Designing a minibinder against a bacterial FeS cluster biogenesis domain-containing protein

Target sequence: MLTVSESALEQIAAYFKGKDVSPIRIFLNHGGCSGPSLGLALDDPKETDETIKVNDFTFTVDKALLQQVQPVNIDFRQYGFKIDCSVDFGGGCGSSCPSKGCCGS

Starting binder, 74 residues: SDDQTEFQIYIRILNLAYDAVEKGSDDADAELIRMFKKNPAMADFFEANLDNLPGLPPKVKAKLKEVIARVKSS

Here is the predicted structure of the unmutated complex.
């Protein structure tokens, strides 16, 4: 299940104003110290994808990924775009990096 | 597709602009400058369309205008 807020749709529409509309892929980013997160990109649907139409936009996502992370919520609010899902990719607890830290260098 | 990077840059610039306004962070300002210098077409896009972008708070619009002006003046 995918939910996209009206404010997020408005910002996406503003990007596509005067452009050819493309499908939007929800994909898994591999994060560094904070772990993986969901992102948005433009891409054509693949045979392994689920396509979901919201207003005038088509969202595509790998079927296996969607099953793992649904429900997915895309919002545009006080921090810009935020993508929430059912999976907590872990809050990094503790700073076990060396003194010069992998996140700080 | 080749458009994948441009949309990701659009999203990141918006999120950085919100972060810069909320935190008042010089780190967010520096990253915005880097993003616009690396992606001048995106600076042109925001400069041309900023008044037409719905739902942006005035503080965020002002931040983007400020950063773009600094990038283009250097």
């Amino acid at each position: 299940m995918l939910t996209v807020s009206e404010s997020a749709l408005e910002q996406i529409a503003a990007y596509f104003k005067g452009k050819d509309v493309s499908p939007i892929r929800i994909f898994l980013n591999h994060g560094g110290c904070s772990g993986p997160s969901l992102g948005l990109a433009l891409d054509d649907p693949k045979e392994t994808d689920e396509t979901i139409k919201v207003n005038d936009f088509t969202f595509t996502v790998d079927k296996a990924l969607l099953q793992q992370v649904q429900p997915v919520n895309i919002d545009f609010r006080q921090y810009g775009f935020k993508i929430d899902c059912s999976v907590d990719f872990g809050g990094g607890c503790g700073s076990s990096c060396p003194s010069k830290g992998c996140c700080g260098s | 597709s080749d458009d994948q990077t441009e949309f990701q840059i659009y999203i990141r610039i918006l999120n950085l602009a919100y972060d810069a306004v909320e935190k008042g962070s010089d780190d967010a300002d520096a990253e915005l400058i880097r993003m616009f210098k690396k992606n001048p077409a995106m600076a042109d896009f925001f400069e041309a369309n900023l008044d037409n972008l719905p739902g942006l708070p005035p503080k965020v619009k002002a931040k983007l205008k400020e950063v773009i002006a600094r990038v283009k003046s250097s």

The site includes a target helix bearing Q11, A14 and Y15, strand residues L40, A41, L42, F76 and F81, and a loop from R77 to G80. The binder meets it mainly through its first helix and a loop around positions 53 to 56. All structures and binding effects here are computed, not measured, and may be mistaken.

Each mutant changes binder residues in the parent sequence, the best design so far, and is compared with it. Changes carry forward only when a mutant becomes the parent.

1. What does Q4->A + G55->A do? Binder Q4 grazes target A41 and L42, while G55 grazes target Q11 and F76. The calculation has no real preference. Neither alanine makes a lasting contact, so these marginal positions probably have little to lose.

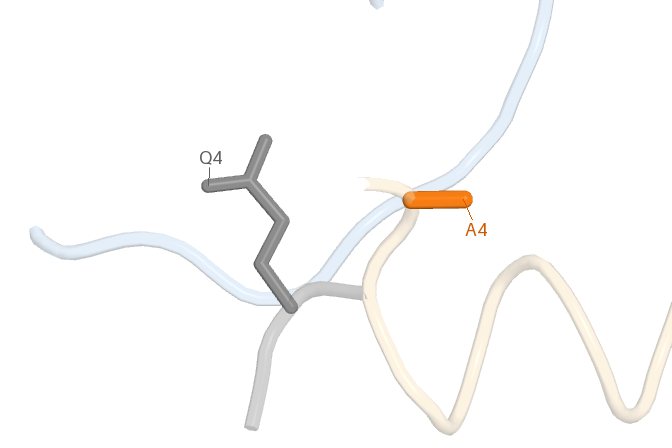
Q4->A, with the old binder overlaid on the new pose; old side chains are gray, new ones orange and target residues blue, though none is near enough to appear here. Dashes in these pictures mark polar contacts in a single prediction; only those that persist from model to model count as bonds in the text.

2. How does Q4->W + N15->F fare? Binder Q4 skims target A41 and L42, while N15 rests on target G80 and hydrogen-bonds to the F81 backbone. The pair is expected to hurt greatly. No reliable pose emerges. Phenylalanine cannot make asparagine's hydrogen bond, and either large ring might crowd the interface.

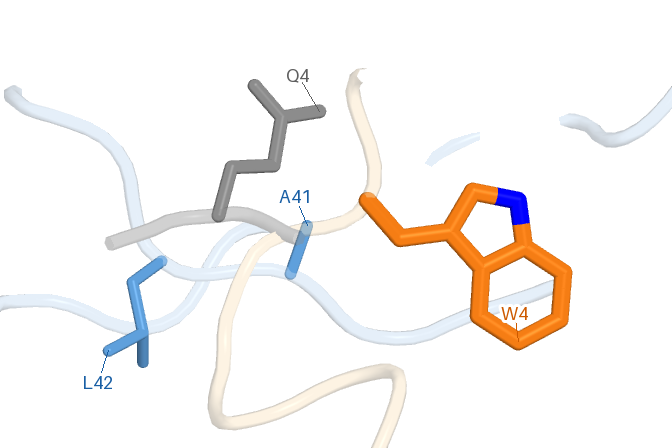
Q4->W, overlaid on the parent's pose, beside target A41 and L42.

3. What follows from F7->L + E22->L? Binder F7 sits among target I12, Y15, L40, A41 and L42, and E22 lies against target Y79. Predicted binding is about the same. L7 occupies the same pocket, touching target I24 instead of I12, and L22 still meets Y79. The pocket seems to accept a smaller hydrophobic side chain.

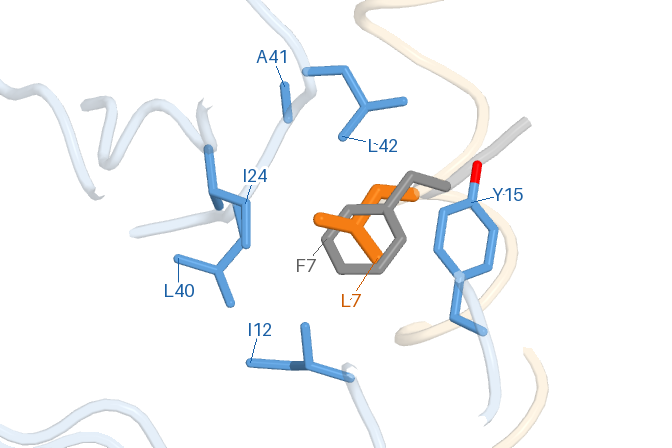
F7->L among target I12, Y15, I24, L40, A41 and L42.

4. What about F7->Y + P54->L? Binder F7 fills that largely nonpolar pocket, while loop residue P54 touches target E10 and hydrogen-bonds through its backbone to target Q11. The calculation strongly disfavors this mutant and cannot place it with confidence. Burying a tyrosine hydroxyl may be costly, or losing the rigid proline may alter the loop.

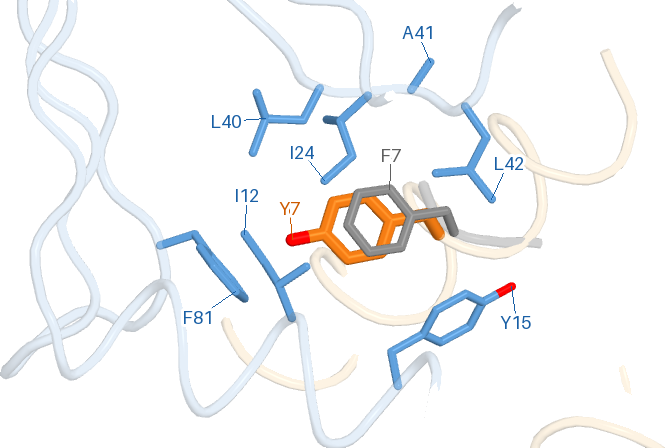
F7->Y, overlaid on the parent's pose, near target I12, Y15, L40 and L42.

5. How does D3->E + P54->T compare? Binder D3 has no steady partner, and P54 meets target E10 and Q11. The changes are expected neither to help nor to hurt. Neither new residue holds a target contact, which suggests that the proline's contacts are dispensable and makes Y7 the likelier problem in mutant 4.

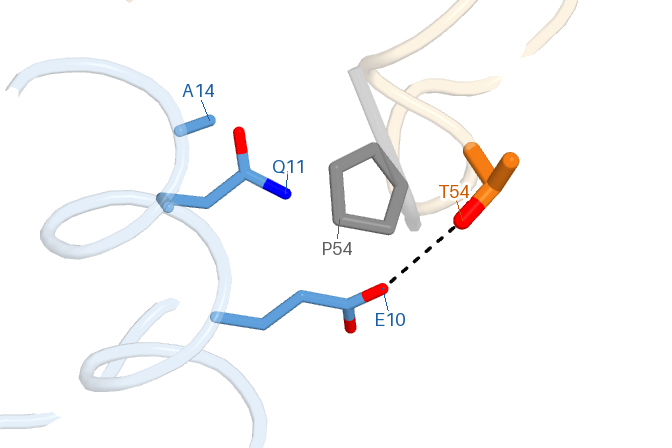
P54->T near target E10, Q11 and A14.

6. What happens with S1->Y + N15->Y? Binder S1 has no regular contact, whereas N15 touches target G80 and bonds to the F81 backbone. This is a far poorer predicted binder, with no dependable pose. Both mutants with a ring at position 15 fare badly, suggesting that a small polar group suits this approach to the target backbone, although each carries a second change.

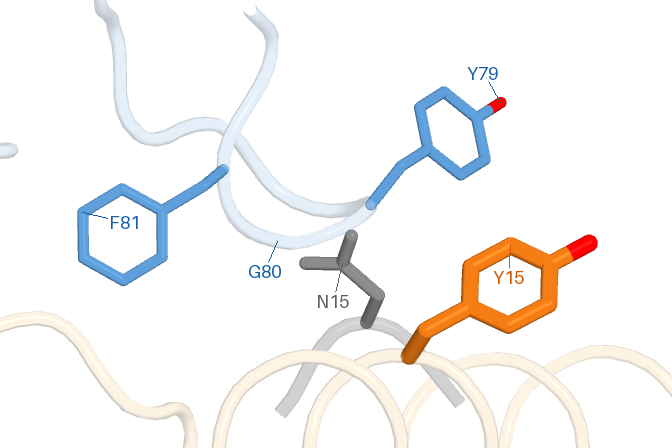
N15->Y beside target Y79, G80 and F81.

7. What is the effect of E6->D + Y10->W? Binder E6 hydrogen-bonds to target Y15 and forms a salt bridge with target K19. Binder Y10 lies against Y15 and bonds to the backbone of target Q11. The prediction hardly moves. The shorter D6 only brushes Y15, while W10 lacks the hydrogen bond but covers target Q11, Y15 and F81. Its broader ring may offset the lost polar contacts.

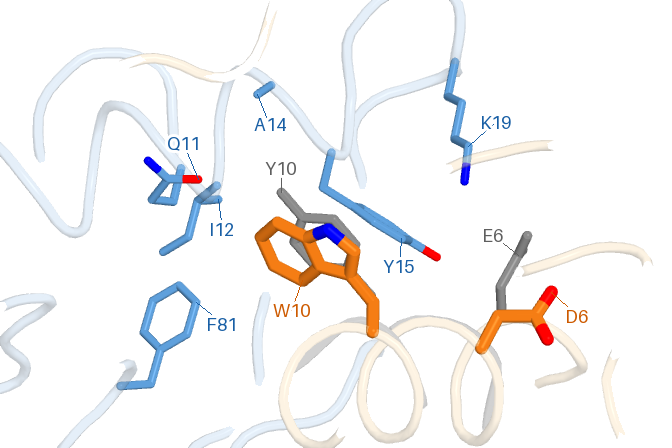
E6->D + Y10->W near target Q11, Y15, K19 and F81.

8. Where does Y18->F + G55->A lead? Binder Y18 lies across target F76, Q78, Y79 and G80, and G55 lightly touches target Q11 and F76. The calculation rates the mutant about level with the parent sequence. F18 keeps the same partners and A55 settles against F76. The hydroxyl at position 18 appears unnecessary.

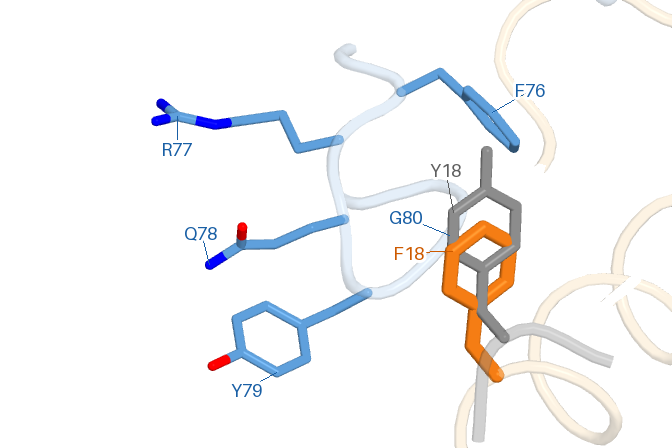
Y18->F beside target residues F76 to G80.

9. What does L14->N + Y18->M bring? Binder L14 contacts target F76 and F81, and Y18, a helical turn away, covers F76 and the neighboring target loop. The pair is favored by the calculation and becomes the parent sequence. N14 stays against both rings and adds a hydrogen bond to target Q11, while M18 retains target Q78 and Y79. An amide may suit this border between aromatic and polar surface, but the credit cannot be divided between the changes.

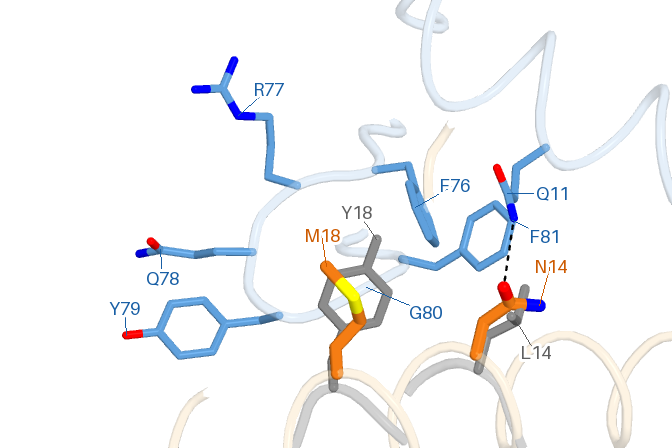
L14->N + Y18->M with target Q11, F76, Q78, Y79 and F81.

10. How does E6->M + Y10->K turn out? Binder E6 hydrogen-bonds to target Y15, and Y10 bonds to the target Q11 backbone while touching Q11, Y15 and F81. Predicted binding falls sharply, and the pose changes. M6 has no stable contact and K10 only grazes Y15. Losing the ring and both hydrogen bonds probably removes an anchor on the target helix.

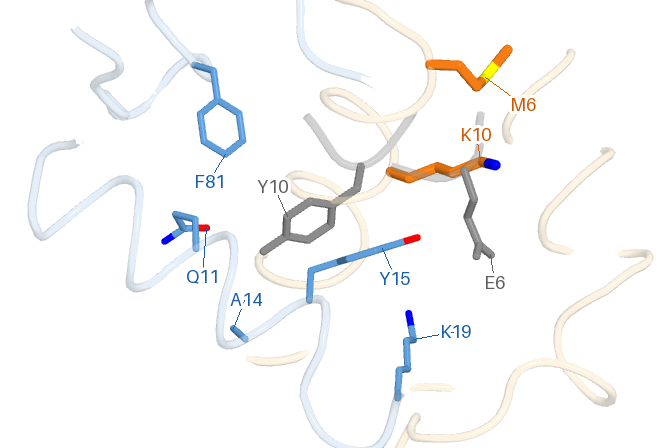
E6->M + Y10->K near target Q11, Y15, K19 and F81.

11. What comes of I11->Q + I33->Y + G55->A? Binder I11 touches target L40 and F81, I33 in the second helix has no steady partner, and the G55 backbone bonds to target Q11. Expected binding is essentially unchanged. The binder's new Q11 keeps both neighbors and bonds to the L40 backbone, Y33 remains unengaged, and A55 meets target S7, Q11 and F76. Contacts lost by binder F7 and Q8 may balance these gains.

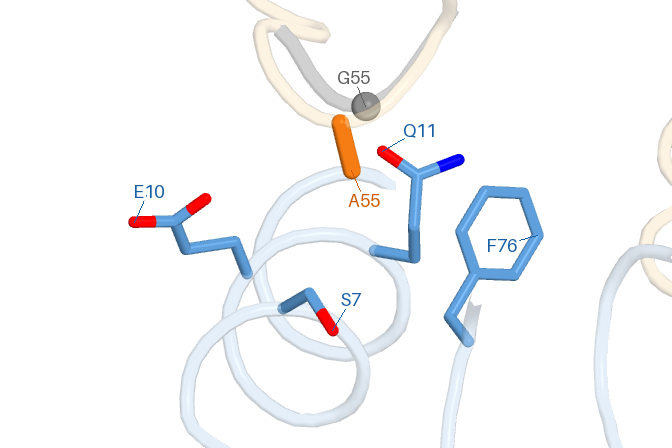
G55->A near target S7, E10, Q11 and F76.

12. What about I11->L + M18->L? Binder I11 rests on target L40 and F81, and M18 on target Q78 and Y79. The mutant is a comparable predicted binder. L11 keeps the same neighbors, while L18 trades Y79 for target F76. Both positions seem to tolerate different hydrophobic shapes.

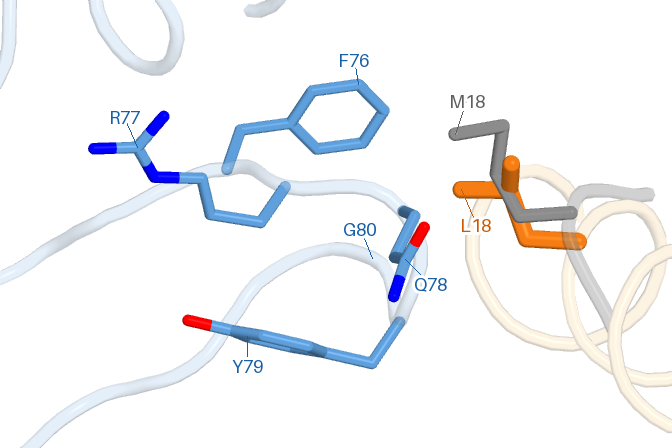
M18->L beside target residues F76 to G80.

13. What does L53->M + G55->A do in the binder loop? L53 just reaches target Q11 and A14, and the G55 backbone hydrogen-bonds to that glutamine. The pair is expected to help and joins the parent sequence. M53 lies against target A14, A55 meets target S7 and F76, and binder Y10 gains a hydrogen bond to target Q11. A snugger loop is a plausible reason. G55->A appears earlier in neutral mutants, so the gain may depend on M53 or on the combination.

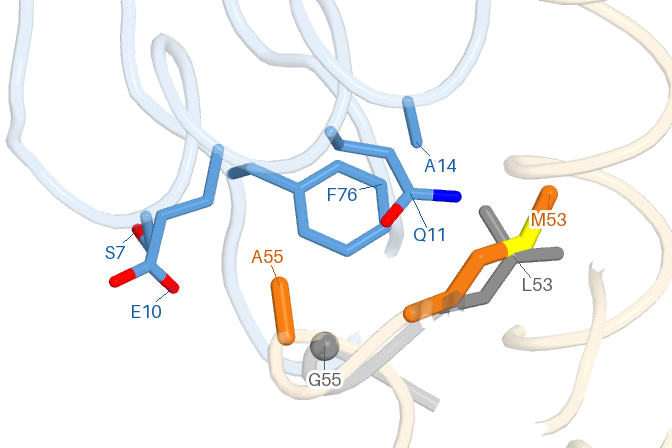
L53->M + G55->A with target S7, E10, Q11, A14 and F76.

14. How does E22->W + M53->N fare? Binder E22 contacts target Q78, and M53 contacts target A14. The calculation disfavors the pair. W22 finds no partner beyond Q78. N53 exchanges A14 for a hydrogen bond to target Q11, and binder A55 shifts from target S7 and F76 to that same glutamine. The new bond may not repay the lost packing, though the tryptophan could also contribute.

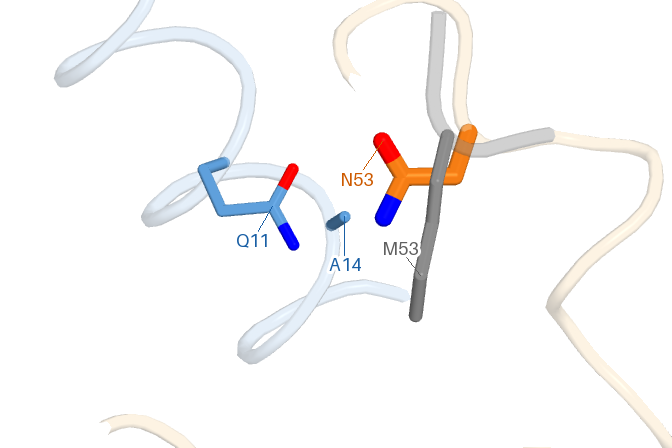
M53->N beside target Q11 and A14.

15. What follows from E6->D + E22->Q? Binder E6 hydrogen-bonds to target Y15, and E22 leans on target Q78. Little difference is predicted. D6 preserves the bond, Q22 skims Q78 and Y79, and binder K23 reaches target Y79. Either acid seems adequate at position 6, and position 22 apparently needs no charge.

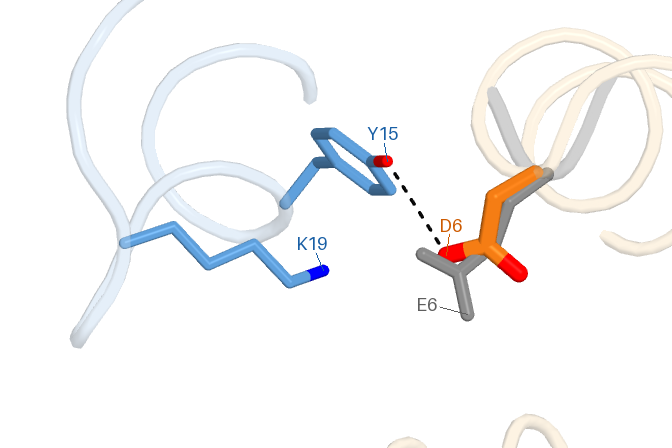
E6->D beside target Y15 and K19.

16. What happens with I11->Q + D19->M + L50->V? Binder I11 touches target F81, while D19 in the first helix and L50 in a loop have no lasting contacts. This is a better predicted binder and becomes the parent sequence. Binder Q11 keeps F81 and hydrogen-bonds to the target L40 backbone, M19 brushes target Y79, and V50 stays unengaged. Pairing an amide with the strand backbone may help, but the same bond accompanies no net gain in mutant 11, so the surrounding changes probably matter.

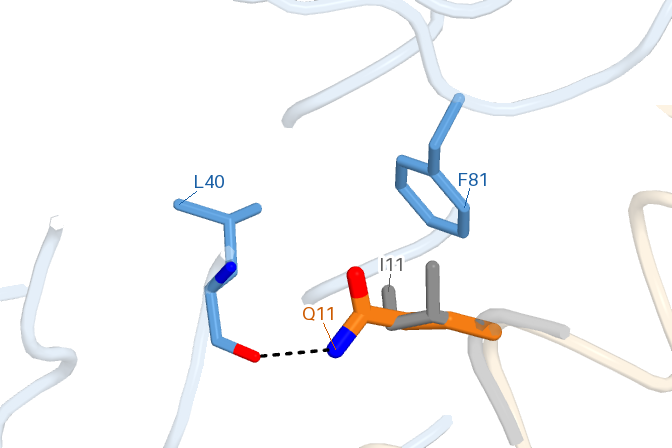
I11->Q beside target L40 and F81.

17. How does Q4->A + E22->Q compare? Binder Q4 has no steady contact, and E22 lies against target Q78 and Y79. The calculation favors the pair, and both changes enter the parent sequence. A4 grazes target A41 and L42, Q22 keeps the same partners, and binder M19 rests more fully on Y79. These small shifts do not clearly explain the gain, and each change appears earlier in a neutral mutant.

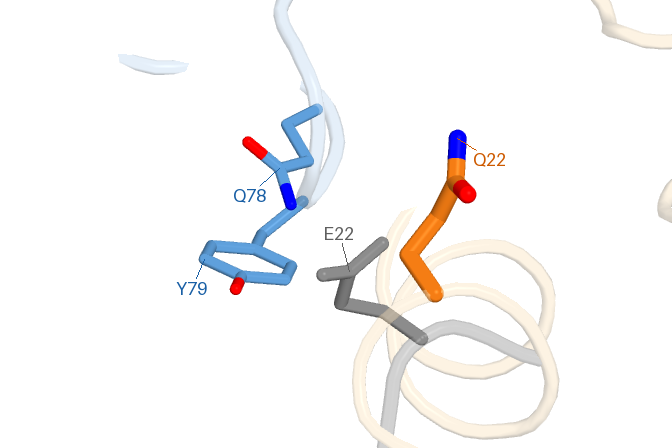
E22->Q beside target Q78 and Y79.

18. What is the effect of D3->A + Y10->F? Binder D3 skims target Y15 and L42. Binder Y10 hydrogen-bonds to both backbone and side chain of target Q11 and touches target Y15 and F81. The changes are expected to hurt. A3 has no steady contact, and F10 keeps the ring's packing but neither bond. The missing hydroxyl is the likely cause, since phenylalanine lacks the extra surface that may compensate in tryptophan, though D3->A could share the blame.

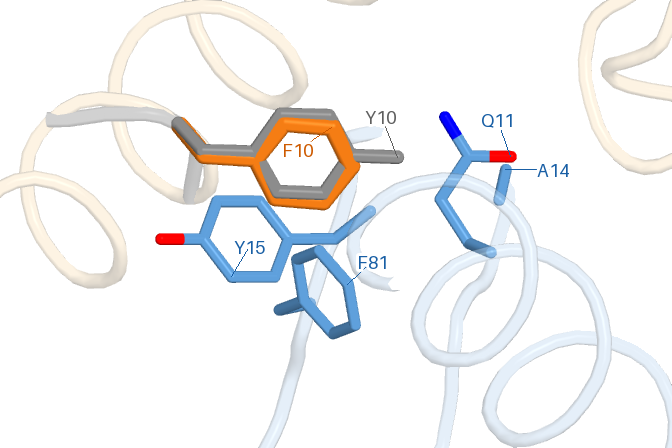
Y10->F with target Q11, A14, Y15 and F81.

The best design is mutant 17, a far better predicted binder than the start, with a confidently modelled interface. It carries Q4->A + I11->Q + L14->N + Y18->M + D19->M + E22->Q + L50->V + L53->M + G55->A.

Final sequence: SDDATEFQIYQRINNLAMMAVQKGSDDADAELIRMFKKNPAMADFFEANVDNMPALPPKVKAKLKEVIARVKSS

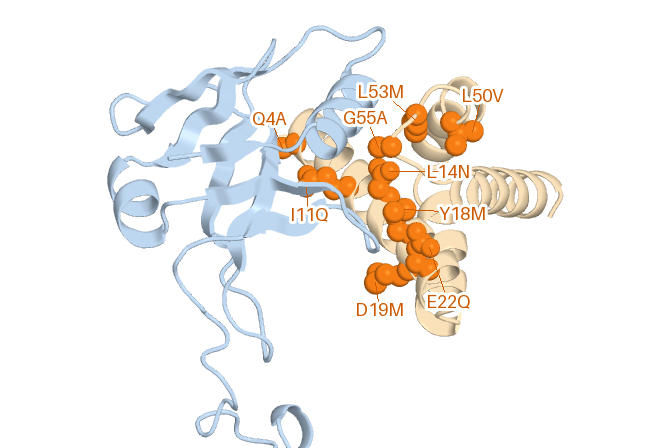
The whole final complex, with the target pale blue, the binder pale orange and side chains that differ from the start as orange spheres.

Against this target, the predictions favor a helix that combines nonpolar packing with well-placed hydrogen bonds. Binder position 7 suits phenylalanine or leucine in the pocket by target Y15 and L40 to L42, with an acid at 6 to meet Y15. Position 10 suits tyrosine, which bonds to target Q11, though tryptophan is tolerated. Amides at binder positions 11, 14 and 15 pair with the target's L40 backbone, Q11 side chain and F81 backbone, respectively.

At the edges, the favored designs place binder M18, M19 and Q22 against the target loop around Y79, and binder M53 and A55 against target A14, S7 and F76. The predictions argue against aromatic rings at binder position 15, tyrosine at 7, lysine or phenylalanine at 10, and asparagine at 53. Every mutant combines changes, so each of these single-position preferences remains an inference.